# Mutating a nanobody against an Agrobacterium DUF6074 protein

Our target was a DUF6074 family protein from Agrobacterium: MNSPPSECEIIVFPPSRQIGKARRLAELMIPLQIKEERKRAASYYSRQRDRFDIQMIAAGYSLERRKAELGLFEETLAIEMGRFVVKLAKQKKAEKAKQDERERVQE

The starting nanobody was: QVQLQESGGGLVQPGGSLRLSCAASGDIIGNYYGGWYRQSPGKQRELVATIFFDNFKFHVYSVKGRFTISRENAKNAWYLQMNSLKPEDTGVYYCHAYDGDGSNSWGQGTQVTVSS

Every structure and binding effect described here was predicted by computation, and none was measured in a laboratory.

## T50E/F53L/F58Y

The first variant carried three mutations in the nanobody's CDR2. T50 had only grazed the target's A78, F53 had rested on target I34 and V85, and F58 had sat among target Y45, E74, L77 and M81.

Predicted affinity fell sharply, and no reliable binding pose emerged. A new charge near a nonpolar surface or the changes to two contacting rings could have been responsible. The starting design remained our baseline.

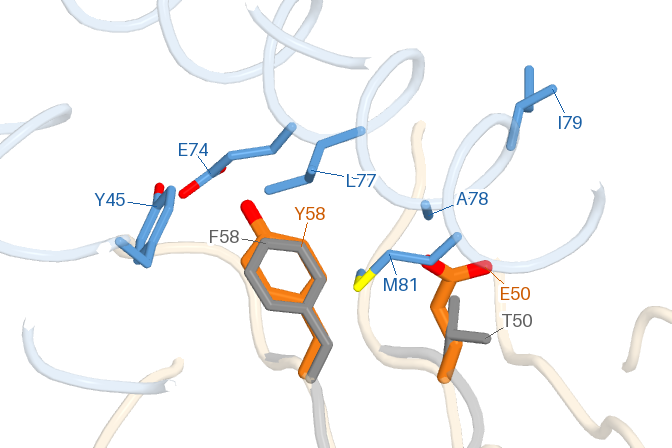
F58Y and T50E, overlaid on the baseline pose near target Y45, E74, L77, A78 and M81, with old side chains gray, new ones orange and target residues blue. Only one of the repeated predictions is pictured each time, with dashes for its possible hydrogen bonds; a bond that most other predictions lack is treated as absent in the text.

## N55D

N55D put a negative charge on a CDR2 residue that had just brushed the target's R38.

Predicted affinity was about the same. D55 lay against R38 and formed a salt bridge with it, while the nanobody's I29 picked up target A89. The cost of taking water away from the two charges may have cancelled their attraction. The mutation was not kept.

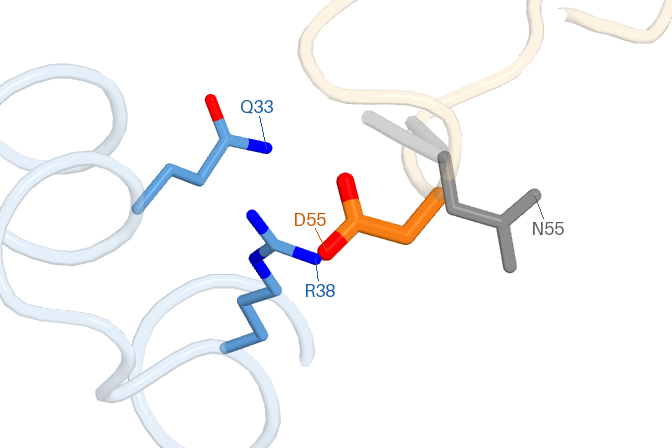
N55D beside target Q33 and R38, with the baseline nanobody overlaid on the new pose.

## N31D/F53L/F56N

Here N31, in CDR1, had made no lasting contact. In CDR2, F53 had touched target I34 and V85, and F56 had leaned on target I30, Q33 and M81.

This variant came out far behind in the prediction, with no dependable pose. Shrinking one ring and replacing another with a polar amide probably removed too much hydrophobic contact, although the mutations could not be judged separately.

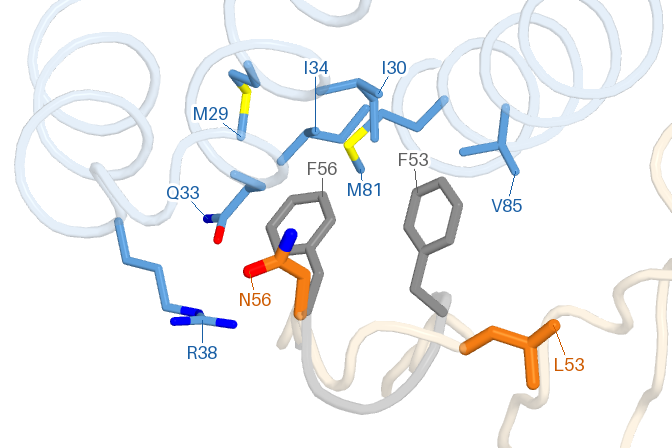
F56N and F53L, overlaid on the baseline pose near target I30, Q33, I34, M81 and V85.

## T50Y

T50Y replaced the nanobody's small threonine, at the edge of contact with target A78, with a large aromatic residue.

The mutation was predicted to diminish binding greatly, and the nanobody could not be placed with confidence. A likely explanation was crowding against the target's helix, since a light contact need not mean there is room for a ring.

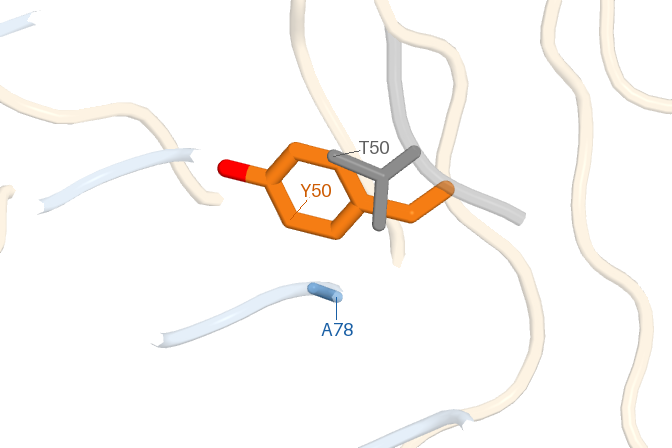
T50Y beside target A78.

## F56I

F56I exchanged the CDR2 ring that had rested on target I30, Q33 and M81 for a smaller, branched hydrophobic side chain.

Predicted affinity rose. The pose shifted, and I56 kept I30 and Q33 while trading M81 for target I34, which the nanobody's F53 gave up. Backbone hydrogen bonds appeared from nanobody N55 to target R38 and from nanobody K57 to target Q33. The more compact side chain may have let the loop settle where its backbone could bond. This variant became the baseline.

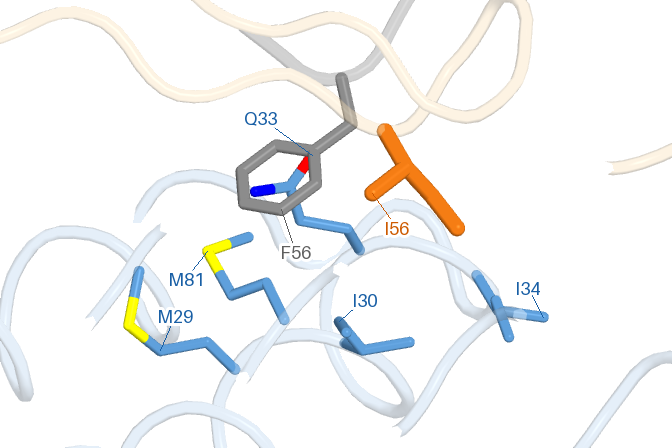
F56I among target M29, I30, Q33, I34 and M81.

## Y32I/F52S/F58L

With I56 in place, this variant removed three of the nanobody's aromatic rings. Y32 had lacked a steady partner, F52 had covered target M81, G82 and V85, and F58 had met target Y45, E74, L77 and M81.

Predicted affinity was much lower. The nanobody took a different pose, in which I32 and S52 held no stable contact and L58 landed on target I34. The rings at 52 and 58 had probably anchored the earlier arrangement, though this variant could not separate their roles.

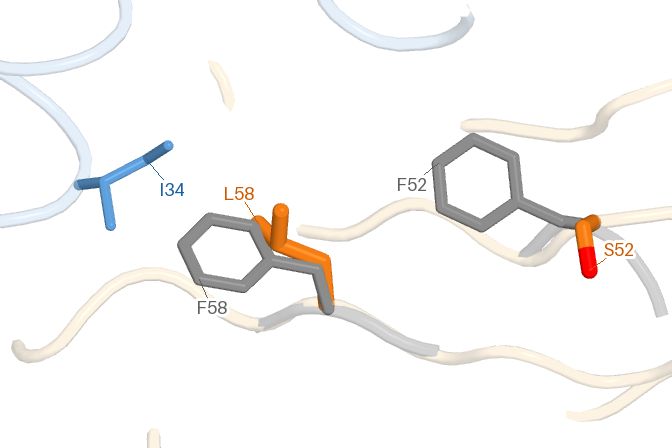
F58L and F52S with target I34, the baseline nanobody overlaid on the new pose.

## F58Y

F58Y, now on its own, added just a hydroxyl to the nanobody ring lodged among target Y45, E74, L77 and M81.

That put the variant far behind in the prediction. Y58 retained L77 and M81 but lost Y45 and E74, and the nanobody's F53 came away from target V85. The site seemed to lack either room or a hydrogen-bond partner for the hydroxyl. This mutation might also have been enough to explain the first variant's result.

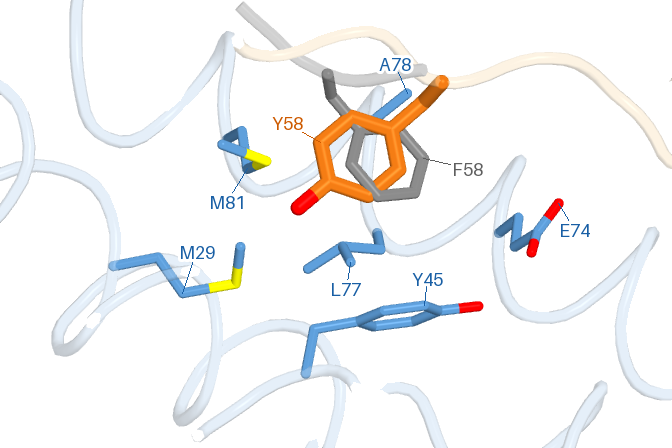
F58Y among target M29, Y45, E74, L77, A78 and M81.

## Y33R

In CDR1, Y33R put a long, positively charged side chain where a tyrosine had lain over target G82.

Predicted affinity fell. In a different pose, R33 formed a salt bridge with the target's D50 and touched its I54. Glycine leaves a flat patch on a helix, which plausibly suited a ring better, and the salt bridge found elsewhere apparently did not make up for the move.

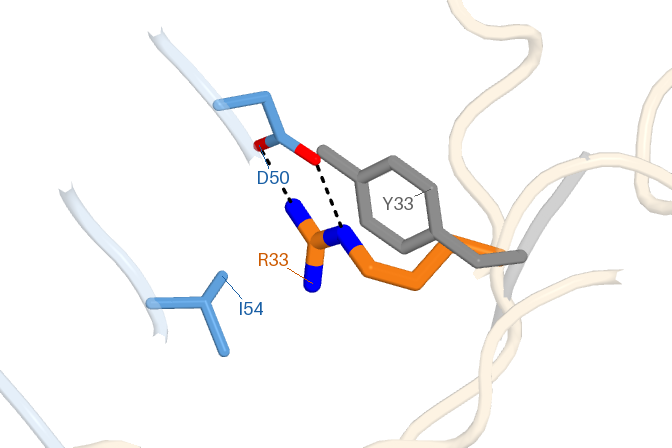
Y33R with target D50 and I54, the baseline nanobody overlaid on the new pose.

## Y32A/F53L/F58V

Three nanobody aromatics became smaller aliphatic residues here. Y32 had made no consistent contact, F53 had touched target V85, and F58 had filled the site formed by target Y45, E74, L77 and M81.

Together they were predicted to diminish binding severely, leaving no trustworthy pose. Valine was probably too short to span the F58 site, but the other two mutations may have contributed.

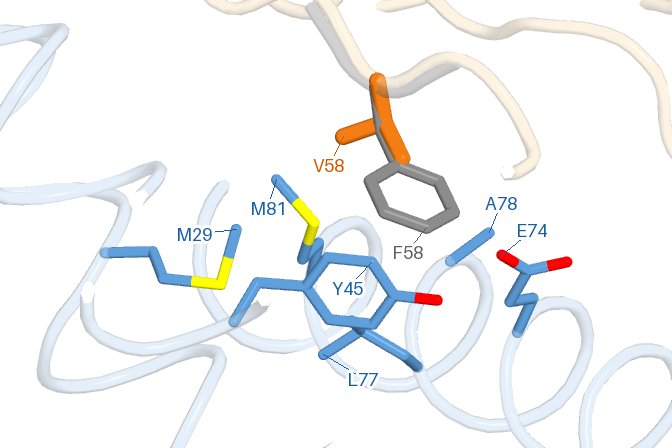
F58V, overlaid on the baseline pose near target Y45, E74, L77 and M81.

## F58R

F58R offered that same site, target Y45, E74, L77 and M81, an arginine in place of the nanobody's phenylalanine.

Predicted affinity fell steeply. The nanobody adopted another pose, with R58 only skimming E74. Despite that nearby acid, the site was largely hydrophobic, and burying a charge there was presumably too costly. The baseline still carried F56I alone.

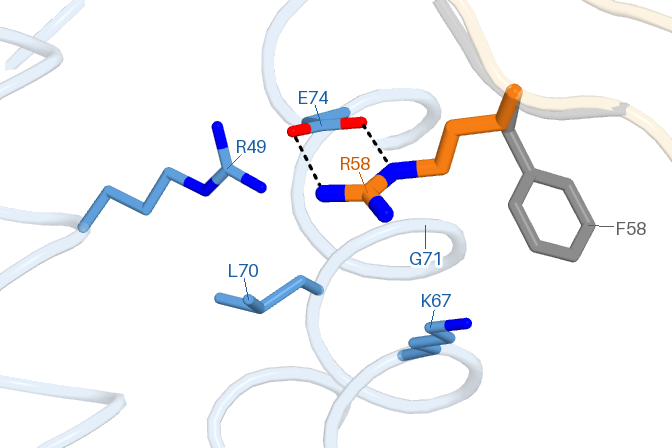
F58R with target R49, K67, L70, G71 and E74, the baseline nanobody overlaid on the new pose.

## K57T/G100E/G102D

This variant removed a positive charge from CDR2 and added two acids to CDR3. K57 had made a backbone hydrogen bond to target Q33, G100 had grazed target V86, and G102 had no regular partner.

It came out ahead in the prediction. T57 preserved the backbone bond, and neither E100 nor D102 made a steady contact. Elsewhere, nanobody Y32 reached target A89, and nanobody K64 hydrogen-bonded to target S46. Contacts at the mutated positions did not explain the gain, though a more negative nanobody may have suited nearby target arginines such as R38 and R83. All three mutations entered the baseline together.

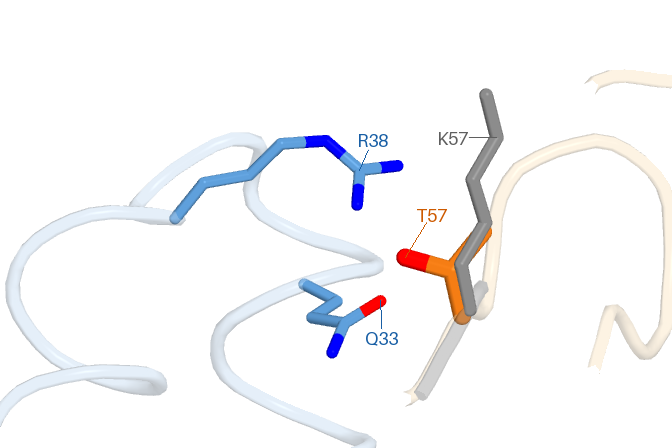
K57T beside target Q33 and R38.

## Y32N

Y32N replaced the CDR1 tyrosine that had just reached target A89 with a small polar residue.

The prediction left this variant about level with the baseline. N32 had no persistent contact, suggesting that the ring's touch on A89 had been worth little. The baseline kept its tyrosine.

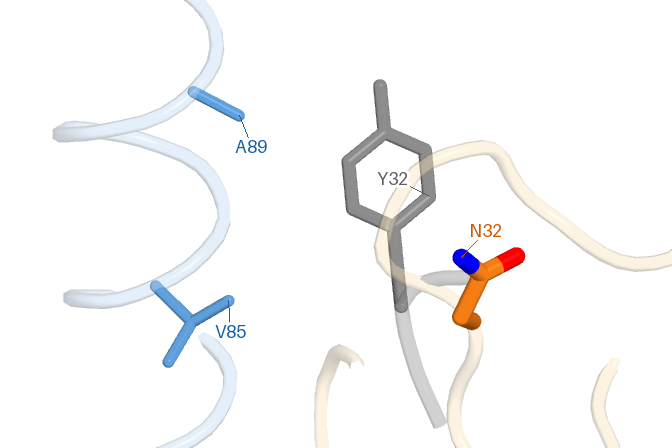
Y32N near target V85 and A89.

## I56F

I56F restored the nanobody's original phenylalanine where isoleucine had been resting on target I30 and Q33.

Predicted affinity was far lower. F56 touched target Q33 and I34 but not I30. Nanobody Y33 gained target G82, while nanobody K64 lost its bond to target S46. Isoleucine had now been favored in two backgrounds, probably because its compact shape fitted this patch better than a ring.

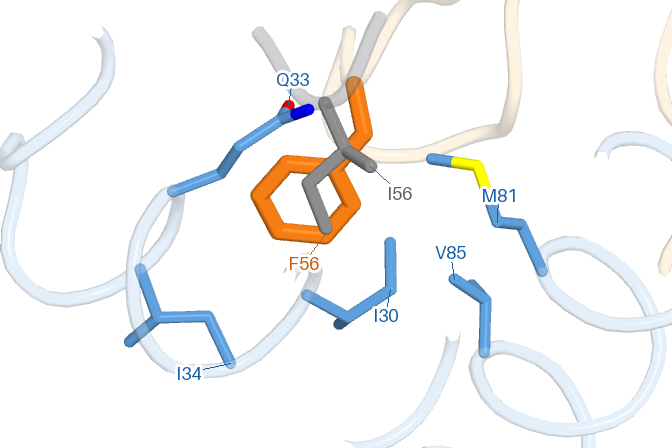
I56F among target I30, Q33, I34, M81 and V85.

## F52L

F52L kept a hydrophobic residue in CDR2 but removed the ring that had covered target M81, G82 and V85.

This was predicted to diminish binding. L52 held M81 and V85 but missed G82, and the pose shifted. Nanobody Y33 gained target G82 and V86, and nanobody D27 formed a salt bridge with target K93. In exchange, the nanobody's L47, N55 and I56 lost their respective contacts with target E75, R38 and I30. A flat ring over the glycine had likely kept the rest of the interface aligned, and F52 stayed.

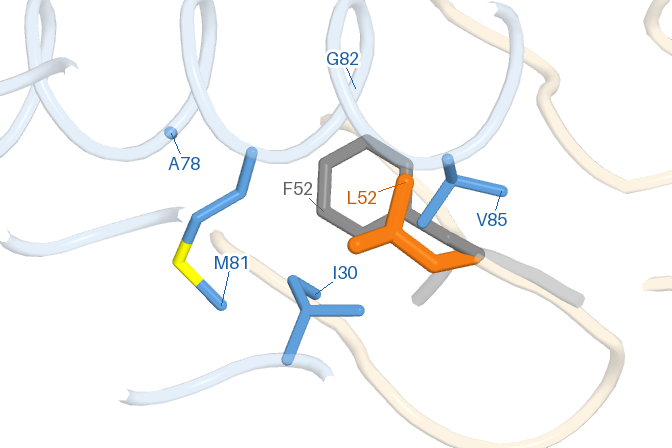
F52L with target I30, A78, M81, G82 and V85.

## T57R

T57R returned a positive charge to the CDR2 position that made a backbone hydrogen bond to target Q33.

The variant came out a long way behind in the prediction. The backbone bond survived, but R57 sat close to the target's R38, making repulsion the likely cause. That also suggested, without proving it, that removing the nanobody's K57 had contributed to the earlier gain.

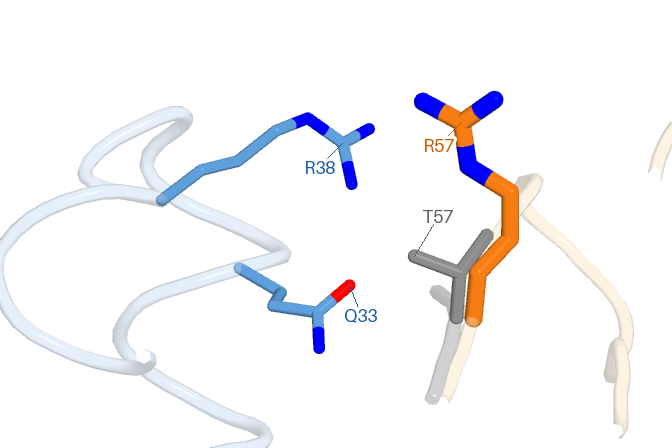
T57R beside target Q33 and R38.

## Y98R

Y98R placed an arginine in CDR3, where the tyrosine had made no sustained contact with the target.

The mutation was predicted to boost binding. R98 lay against target I79, although it also came near the like charge of target R83. Nanobody Y37 gained packing and a hydrogen bond with target E75, and nanobody Y33 settled on target G82. The nanobody's Y32 and K64 let go of target A89 and S46. Arginine's long aliphatic stem can serve as a hydrophobic surface, and the new contacts apparently outweighed any repulsion. Y98R joined the baseline.

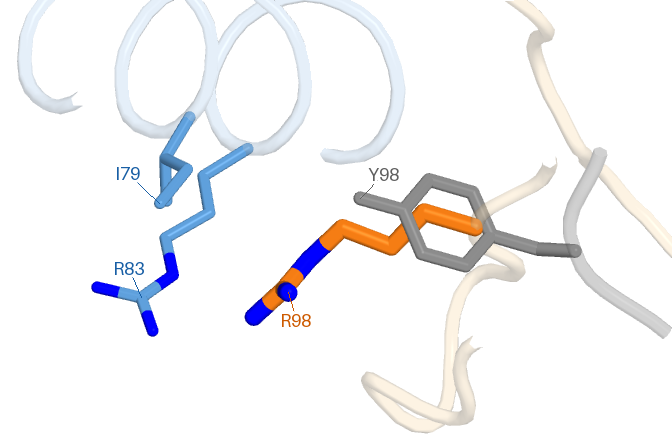
Y98R beside target I79 and R83.

## N31Y/F52L/F58R

In this baseline, the nanobody's N31 had lightly brushed target V86 and A89. Its F52 had covered target A78, M81, G82 and V85, and its F58 had nestled among target M29, Y45, E74, L77 and M81.

With all three mutated, predicted affinity fell heavily and no convincing pose remained. F52L and F58R had each been unfavorable alone, so they probably drove the loss, while the effect of N31Y stayed unknown.

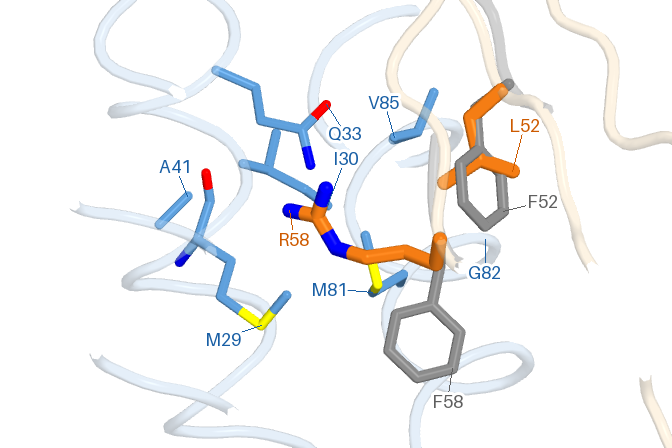
F58R and F52L, overlaid on the baseline pose near target M29, I30, Q33, A41, M81, G82 and V85.

## F56I/K57T/Y98R/G100E/G102D

The best design overall carried these five mutations. Its predicted affinity was far higher than that of the starting nanobody, and its interface was modelled with confidence.

Its sequence was: QVQLQESGGGLVQPGGSLRLSCAASGDIIGNYYGGWYRQSPGKQRELVATIFFDNITFHVYSVKGRFTISRENAKNAWYLQMNSLKPEDTGVYYCHARDEDDSNSWGQGTQVTVSS

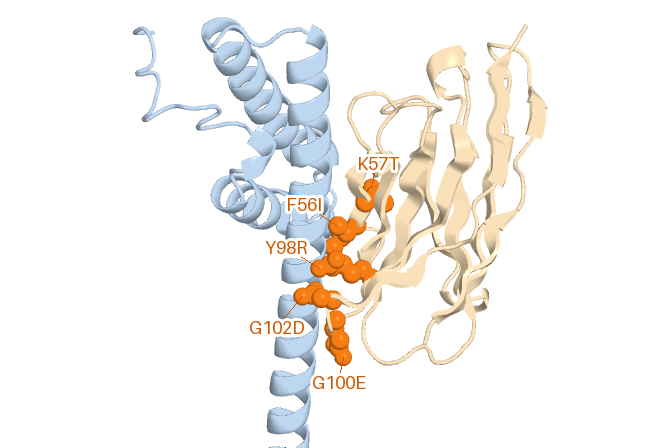
The whole final complex, with the target pale blue, the nanobody pale orange and the side chains that differ from the start as orange spheres.

## What this target wanted from a binder

Above all, the predictions favored flat rings against the target's helix from E74 to A89. Nanobody position 58 called for phenylalanine, seated among target M29, Y45, E74, L77 and M81. The nanobody's F52 and Y33 covered the surface around target G82. Its F53 reached target V85 and A89, but was never mutated alone, so its importance remained uncertain.

Next to those rings, the predictions preferred a compact isoleucine at nanobody position 56, against target I30, Q33 and I34. Its neighbors N55 and T57 made backbone hydrogen bonds to target R38 and Q33, and neutral threonine was the preferred residue at 57.

In CDR3, the favored combination was R98 on target I79, E100 on target V86 and D102 in a salt bridge with target R83. The two acids had shown no steady contacts on arrival and were never tested separately. The framework also took part, with Y37 and L47 on target E75, V60 on target E74, and Y61 on target E74 and R49, although none of these was varied.

The things to avoid in the nanobody, according to the predictions, were a hydroxyl or positive charge at 58, loss of the rings at 33 and 52, bulky rings at 50 or 56, and a positive charge at 57 beside target R38. A new salt bridge was not enough by itself to raise predicted affinity, and the favored designs all kept the central hydrophobic contacts in place.